Engineer: The target is an archaeal TFIIS-type domain-containing protein, or possibly one domain of it, and the binder is a nanobody.

Target sequence: MMKKETVRKSMTYTIDLTKIDGDGAFPCPKCGTIISPDDESEETYQIVETKVKDDELAELMLTCNKCGCTIKLTGFLSQPES

Starting binder: EVQLLESGGGEVQPGGSLRLSCAASGFTISNVLMSWYRQAPGKQREWVSTITYQDETNYAESVKGRFTISRDNAKNTLYLQMSSLRAEDTAVYYCAAFWLPRGFFSIRAGRVHPYWGQGTLVTVKP

In silico complex, binder last:
């Protein structure tokens, strides 16, 4: 009989920017708090890690400051050229 | 016009310390997301540490407790204090500046092209 321990650090959710409607705000997948690009204070989230591919930003790792979950924000390389 | 210039690399014994600097010109570092990366010979460039506009710091697991990222806004300079250095820390170290404009989460922000410095070599001797 095996017991499984929940490791809080292993809870990672993925949000793909290319599938978000509108202004880029999205609910935290765990707790529902709205994470918005207009939050200049970074009150609801913090950026943990930048991930690059071929010297371009590919993914960001975020922490939701309300619940502590990790969110992997993907889709940067699928954006149109600016 | 925009330039990032790393310095402070060199040869060091295992267990030693180095402080890397990344002097920025053409922009104000307090307004951008700054990261350190490193690249060992034959390997892909790997993330080391990030400091946010609000001075939140985060580190790769392999360097936690040994490296400290910081910046001095008056000198427009990013730092990486490295201690307890090991052979696996041997690499060229790069600073990177990510312009994350208002709305960068938005699918309408477009691709993000960071600026990179030229790198500074850190060699930890066996």
């Amino acid at each position: 009989m095996m017991k499984k321990e929940t490791v809080r650090k292993s809870m990672t959710y993925t949000i793909d920017l290319t599938k978000i409607d509108g202004d880029g705000a999205f609910p935290c997948p765990k707790c529902g708090t709205i994470i918005s690009p207009d939050d200049e204070s970074e009150e609801t989230y913090q950026i943990v890690e930048t991930k690059v591919k071929d010297d371009e930003l590919a993914e960001l790792m975020l922490t939701c400051n309300k619940c502590g979950c990790t969110i992997k924000l993907t889709g940067f390389l699928s954006q149109p050229e600016s | 016009e925009v330039q990032l210039l790393e310095s402070g690399g060199g040869e060091v014994q295992p267990g030693g310390s180095l402080r890397l600097s990344c002097a920025a010109s053409g922009f104000t570092i307090s307004n951008v997301l700054m990261s350190w990366y490193r690249q060992a010979p034959g390997k892909q460039r790997e993330w080391v540490s990030t400091i946010t506009y609000q001075d939140e710091t985060n580190y790769a697991e392999s360097v936690k407790g040994r490296f400290t990222i910081s910046r001095d806004n008056a000198k427009n300079t990013l730092y990486l204090q490295m201690s307890s250095l090991r052979a696996e820390d041997t690499a060229v170290y790069y600073c990177a500046a990510f312009w994350l404009p208002r709305g960068f989460f938005s699918i309408r922000a477009g691709r993000v092209h960071p600026y990179w410095g030229q790198g500074t070599l850190v060699t930890v001797k066996p």

Where is the site?

Analyst: Numbering each chain sequentially, it covers the target's strand residues Y45 to V52, a hydrophobic patch around F26, I35 and L73, an acidic loop from D38 to E42, and the tail around Q79. All structures and binding outcomes here are computed, and none has been measured.

Engineer: Does the G110S variant still hold onto the target as well as the start?

Analyst: No, it is predicted to hold far less well. G110 in CDR3 only brushes target Q79, P80 and S82, and with serine no reliable pose emerges. The loop may need a backbone shape that glycine allows.

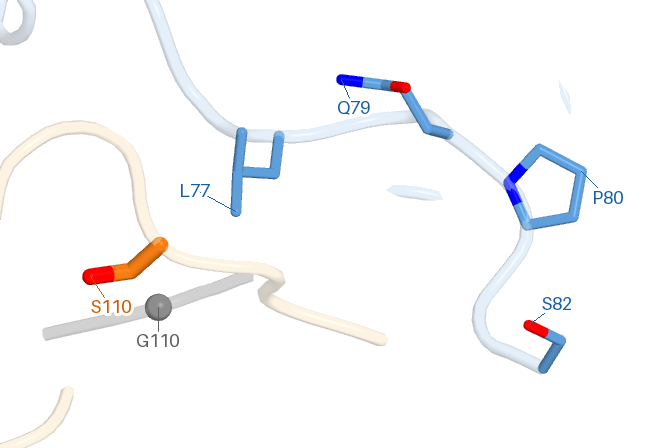
G110S near target Q79, P80 and S82, with the old side chain gray, the new one orange and target residues blue. In every panel, a dashed line is a polar contact in that particular model; the text counts only contacts that most of the models share.

Engineer: Does T52L/H113Y push affinity up or down?

Analyst: Sharply down, in the prediction. T52 in CDR2 hydrogen-bonds to target E42, and H113 in CDR3 rests against target E56. The variant has no convincing placement. Leucine cannot make that hydrogen bond, but either change could be responsible.

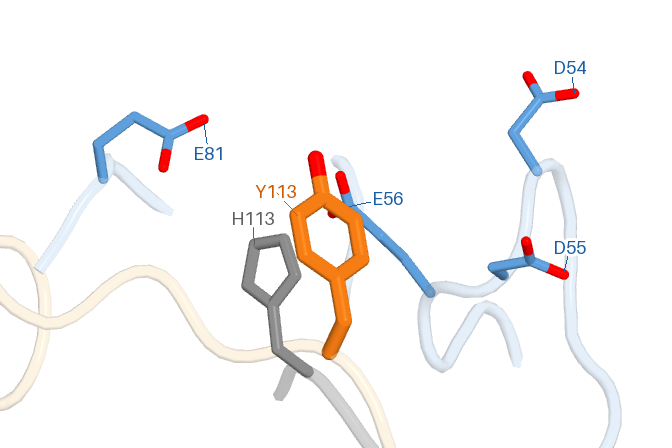
H113Y, overlaid on the earlier pose, near target D55, E56 and E81.

Engineer: S35R: keep or toss, binding-wise?

Analyst: Toss; predicted binding worsens greatly. S35 in CDR1 hydrogen-bonds to target T50, whereas the arginine variant finds no dependable pose. Such a long side chain probably cannot fit against the strand.

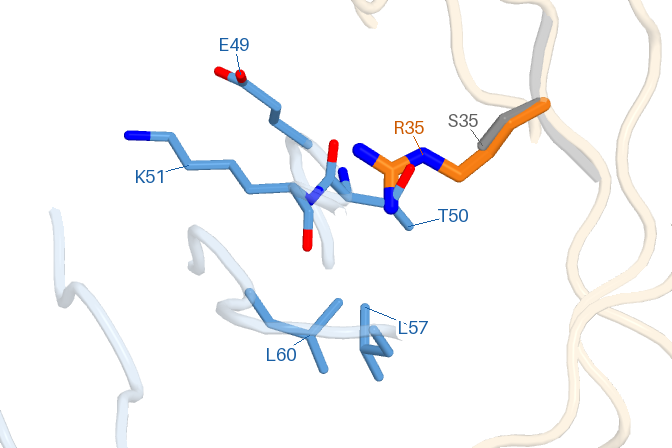
S35R, overlaid on the earlier pose, near target E49, T50 and K51.

Engineer: If we introduce Y53A, should we expect the binder to improve?

Analyst: No, expect no meaningful difference, so the start remains the running best. This CDR2 position loses its packing against target E42, while binder T52 and I107 let go of target E42 and T18. The ring seems dispensable.

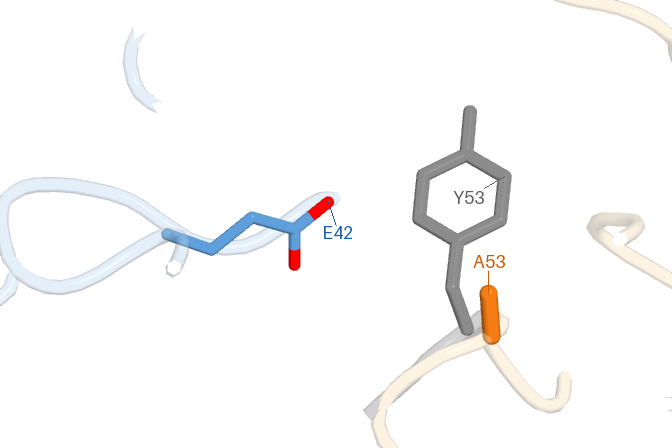
Y53A beside target E42.

Engineer: How would binding shift if the binder took on S106G?

Analyst: It is predicted to weaken. S106 in CDR3 makes a backbone hydrogen bond to target Q79, and with glycine the pose becomes uncertain, perhaps because the loop is looser.

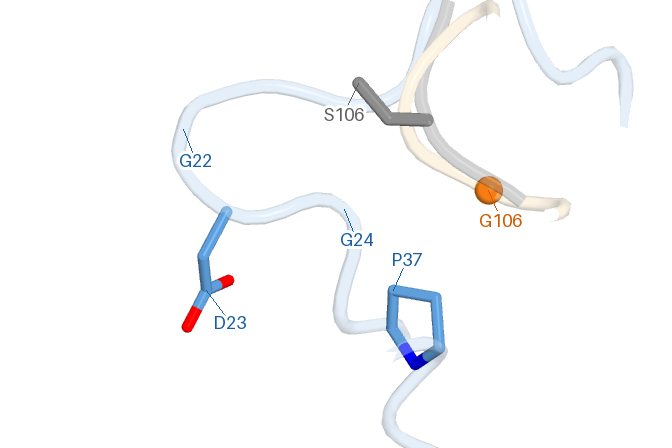
S106G near target D23, G24 and P37.

Engineer: Tell me whether S106A binds better or worse than the running best.

Analyst: Worse, as modelled. Alanine only grazes target D23 and G24, and the bond to Q79 goes, although binder N58 gains one to target I47. Both replacements lack serine's hydroxyl, which may help shape the loop.

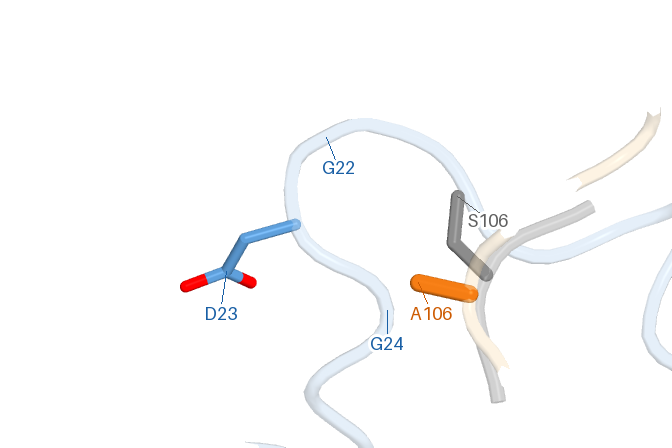
S106A near target G22, D23 and G24.

Engineer: Does the F105W variant hold on as well as before?

Analyst: Yes, and it is predicted to hold better, becoming the running best. F105 in CDR3 sits among target F26, I35, S36, P37, Y45, L62 and L73. Tryptophan keeps these, reaches G24 and F76, and hydrogen-bonds to the G24 backbone. Its larger ring probably fills the hydrophobic patch more fully, while offering an NH donor that phenylalanine lacks.

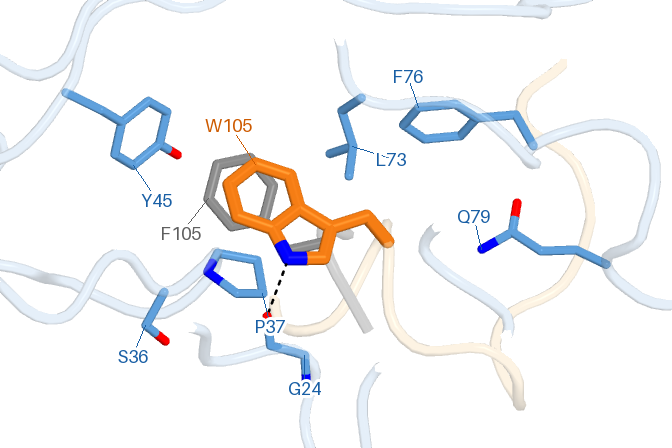
F105W among target G24, P37, Y45, L73 and F76.

Engineer: In your opinion, does Y53E move affinity up or down?

Analyst: Down, by a large predicted margin. Binder Y53 has no lasting contact in the running best, yet glutamate leaves no trustworthy pose. Lost contacts don't explain that; repulsion from the target's nearby acidic loop might.

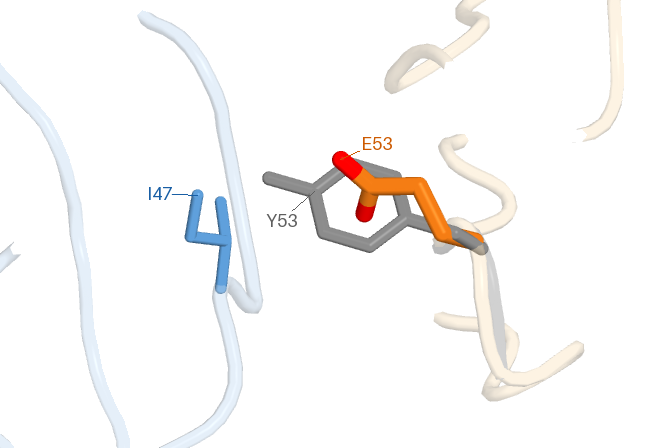
Y53E, overlaid on the earlier pose, with target I47.

Engineer: Keep or toss Y53L/R102P?

Analyst: Keep; predicted binding improves greatly, making this the running best. Binder position 53 has no steady contact before or after. In CDR3, proline still lies against target D38 and E40, but gives up arginine's hydrogen bond to the D38 backbone and salt bridge with E40. Binder W47 and Q54 gain packing with target V48 and S41. Proline may stiffen the loop usefully, though this round cannot separate the changes.

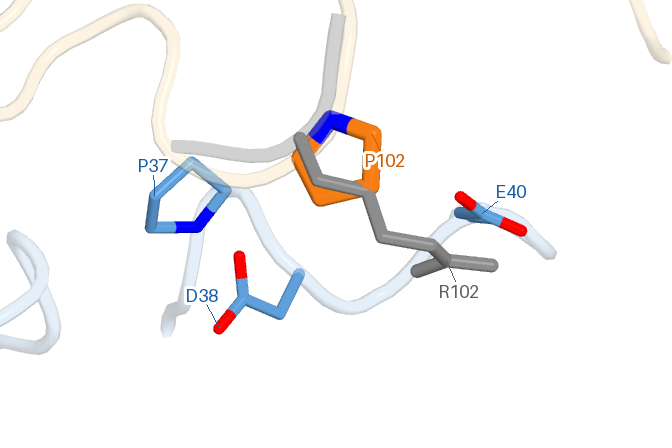
R102P beside target P37, D38 and E40.

Engineer: Should we expect an improvement from P102H?

Analyst: No, expect a steep decline. Histidine adds hydrogen bonds to target D38 and E40, but binder Q54, F104 and I107 lose contacts with target S41, Q79 and L17, respectively. Loop shape may matter more than local polar bonds.

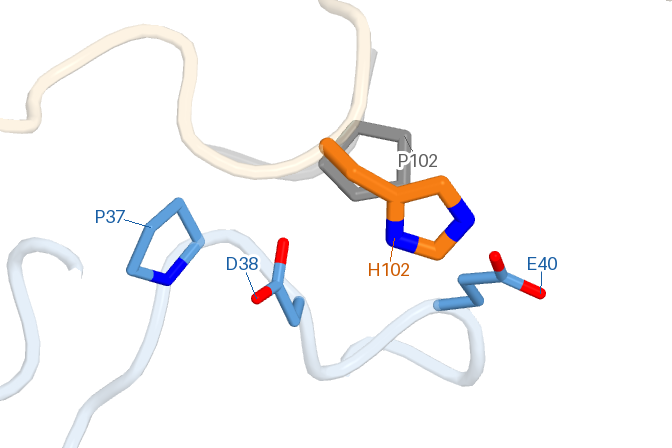
P102H beside target P37, D38 and E40.

Engineer: How would binding shift with P102R?

Analyst: It is expected to weaken, even though the salt bridge with target E40 returns. Because binder L53 stays, this round isolates a benefit from proline, plausibly its constrained backbone.

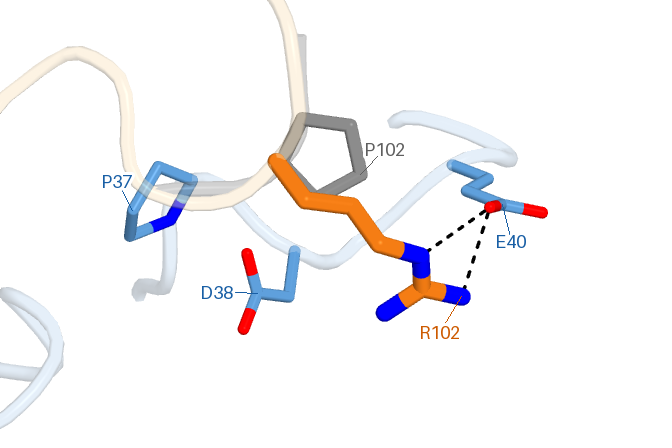
P102R beside target P37, D38 and E40.

Engineer: Does A109G/V112T leave binding better or worse than the running best?

Analyst: Far worse, by prediction. In CDR3, A109 skims target Q79 and P80, while V112 packs against target L57 and pairs with its backbone. The variant cannot be placed with confidence. Extra flexibility, a polar group against leucine, or both could be the cause.

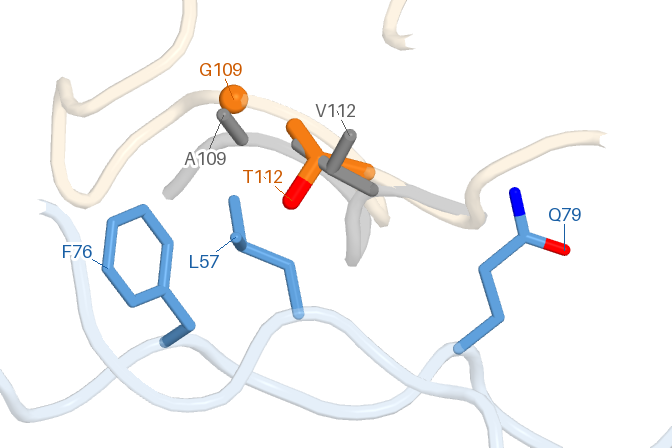
A109G/V112T near target L57, F76 and Q79.

Engineer: With E56N, does the binder still hold on as well?

Analyst: Yes, and even better in the prediction, so this becomes the running best. The CDR2 residue keeps its packing against target Q46 and gains a hydrogen bond to target E42. Binder T52 also bonds to E42, and binder Q54 to the target's E40 backbone, though binder P102 leaves E40. Removing a negative charge probably eases the approach to this acidic loop.

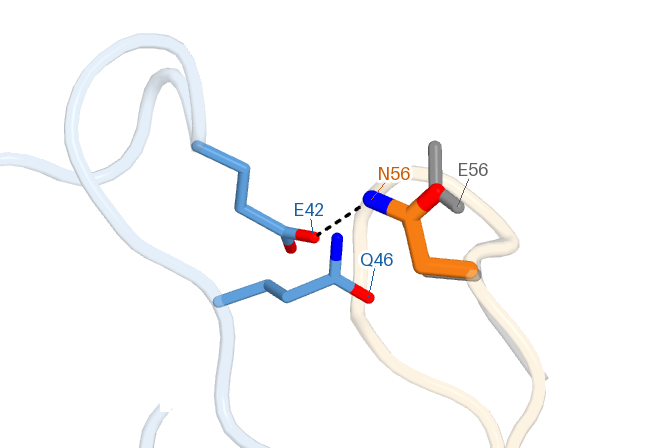
Binder E56N beside target E42 and Q46.

Engineer: Would R111L send affinity up or down?

Analyst: Far down, as computed. R111 in CDR3 forms salt bridges with target E56 and E81 and hydrogen-bonds to the target backbone at L77, Q79 and P80. Leucine merely lies against E56 and L77. A new bond from binder H113 to target E56 apparently cannot replace that network.

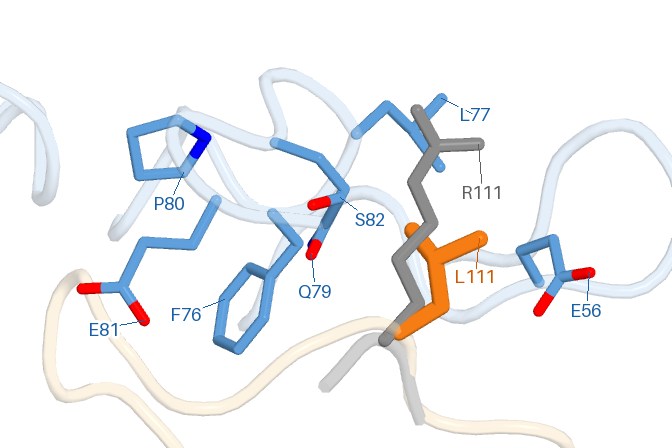
R111L among target E56, L77, Q79 and E81.

Engineer: I107F: keep or toss?

Analyst: Either; predicted binding is about equal, so the running best retains isoleucine. This CDR3 residue touches target L17, T18 and S78, and phenylalanine adds Q79 and P80. The extra surface seems to bring no advantage.

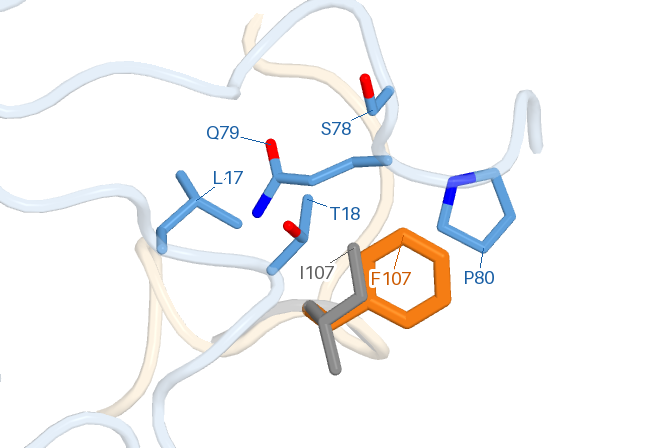
I107F near target L17, T18, S78 and P80.

Engineer: If we introduce R111Y, should the binder improve?

Analyst: No, expect a large decline. Tyrosine hydrogen-bonds to target E56 and lies along L77 to Q79, but arginine's salt bridges and backbone bonds vanish, as does binder S106's bond to target Q79. Together with leucine, this suggests that bulk cannot substitute for arginine's charge and hydrogen-bond donors.

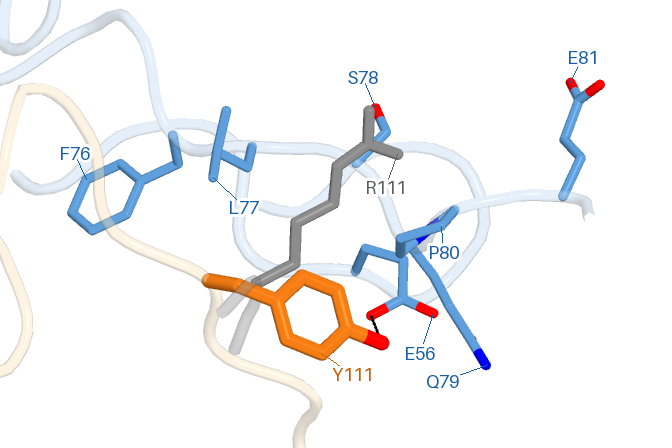
R111Y among target E56, L77, Q79 and E81.

Engineer: How would binding shift if the binder took on T50N?

Analyst: It would likely weaken, the prediction says. Binder T50 in CDR2 makes only glancing contact with target V48 to T50. Asparagine bonds to the V48 backbone, but binder S35 loses its bond to target T50, and binder Q54 its bonds to target E40 and E42. Those losses may outweigh the gains here and elsewhere.

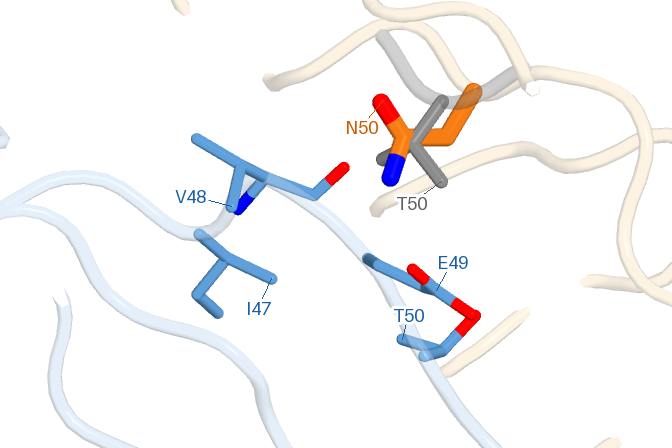
Binder T50N beside target I47, V48, E49 and T50.

Engineer: Which design ranks highest overall?

Analyst: The one carrying Y53L/E56N/R102P/F105W, which has a confidently modelled interface and is predicted to bind far better than the start.

Its sequence: EVQLLESGGGEVQPGGSLRLSCAASGFTISNVLMSWYRQAPGKQREWVSTITLQDNTNYAESVKGRFTISRDNAKNTLYLQMSSLRAEDTAVYYCAAFWLPPGFWSIRAGRVHPYWGQGTLVTVKP

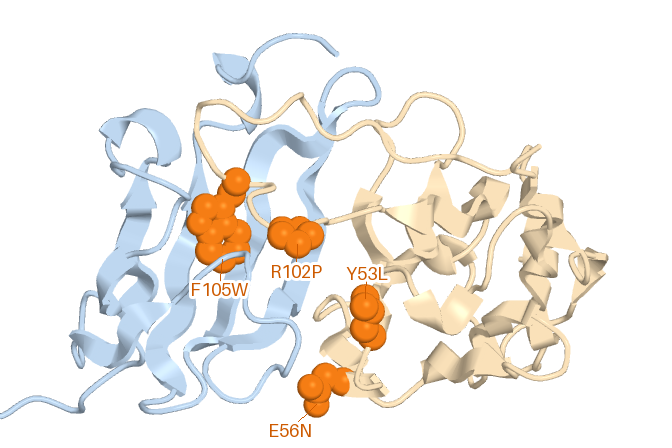
The final complex, with the target pale blue, the binder pale orange and side chains that differ from the start as orange spheres.

Engineer: What does this target want from a binder?

Analyst: The predictions favor a CDR3 anchored by W105, a large aromatic with a hydrogen-bond donor in the hydrophobic patch, and R111, a positive side chain between target E56 and E81. They also favor binder P102, S106 and G110, probably for loop shape. Along the target's strands, binder S35 and Y37 supply hydrogen bonds, while W47, F98 and V112 supply hydrophobic packing. Facing the acidic loop, neutral polar residues such as binder T52, Q54 and N56 appear to suit. Binder position 53 can do without its ring, and 107 accepts isoleucine or phenylalanine.

On the binder, the predictions disfavor negative charge at 53 or 56, arginine at 35, asparagine at 50 and uncharged bulk at 111. They also caution against judging a change by its new hydrogen bond or salt bridge alone, since the interface as a whole can still lose.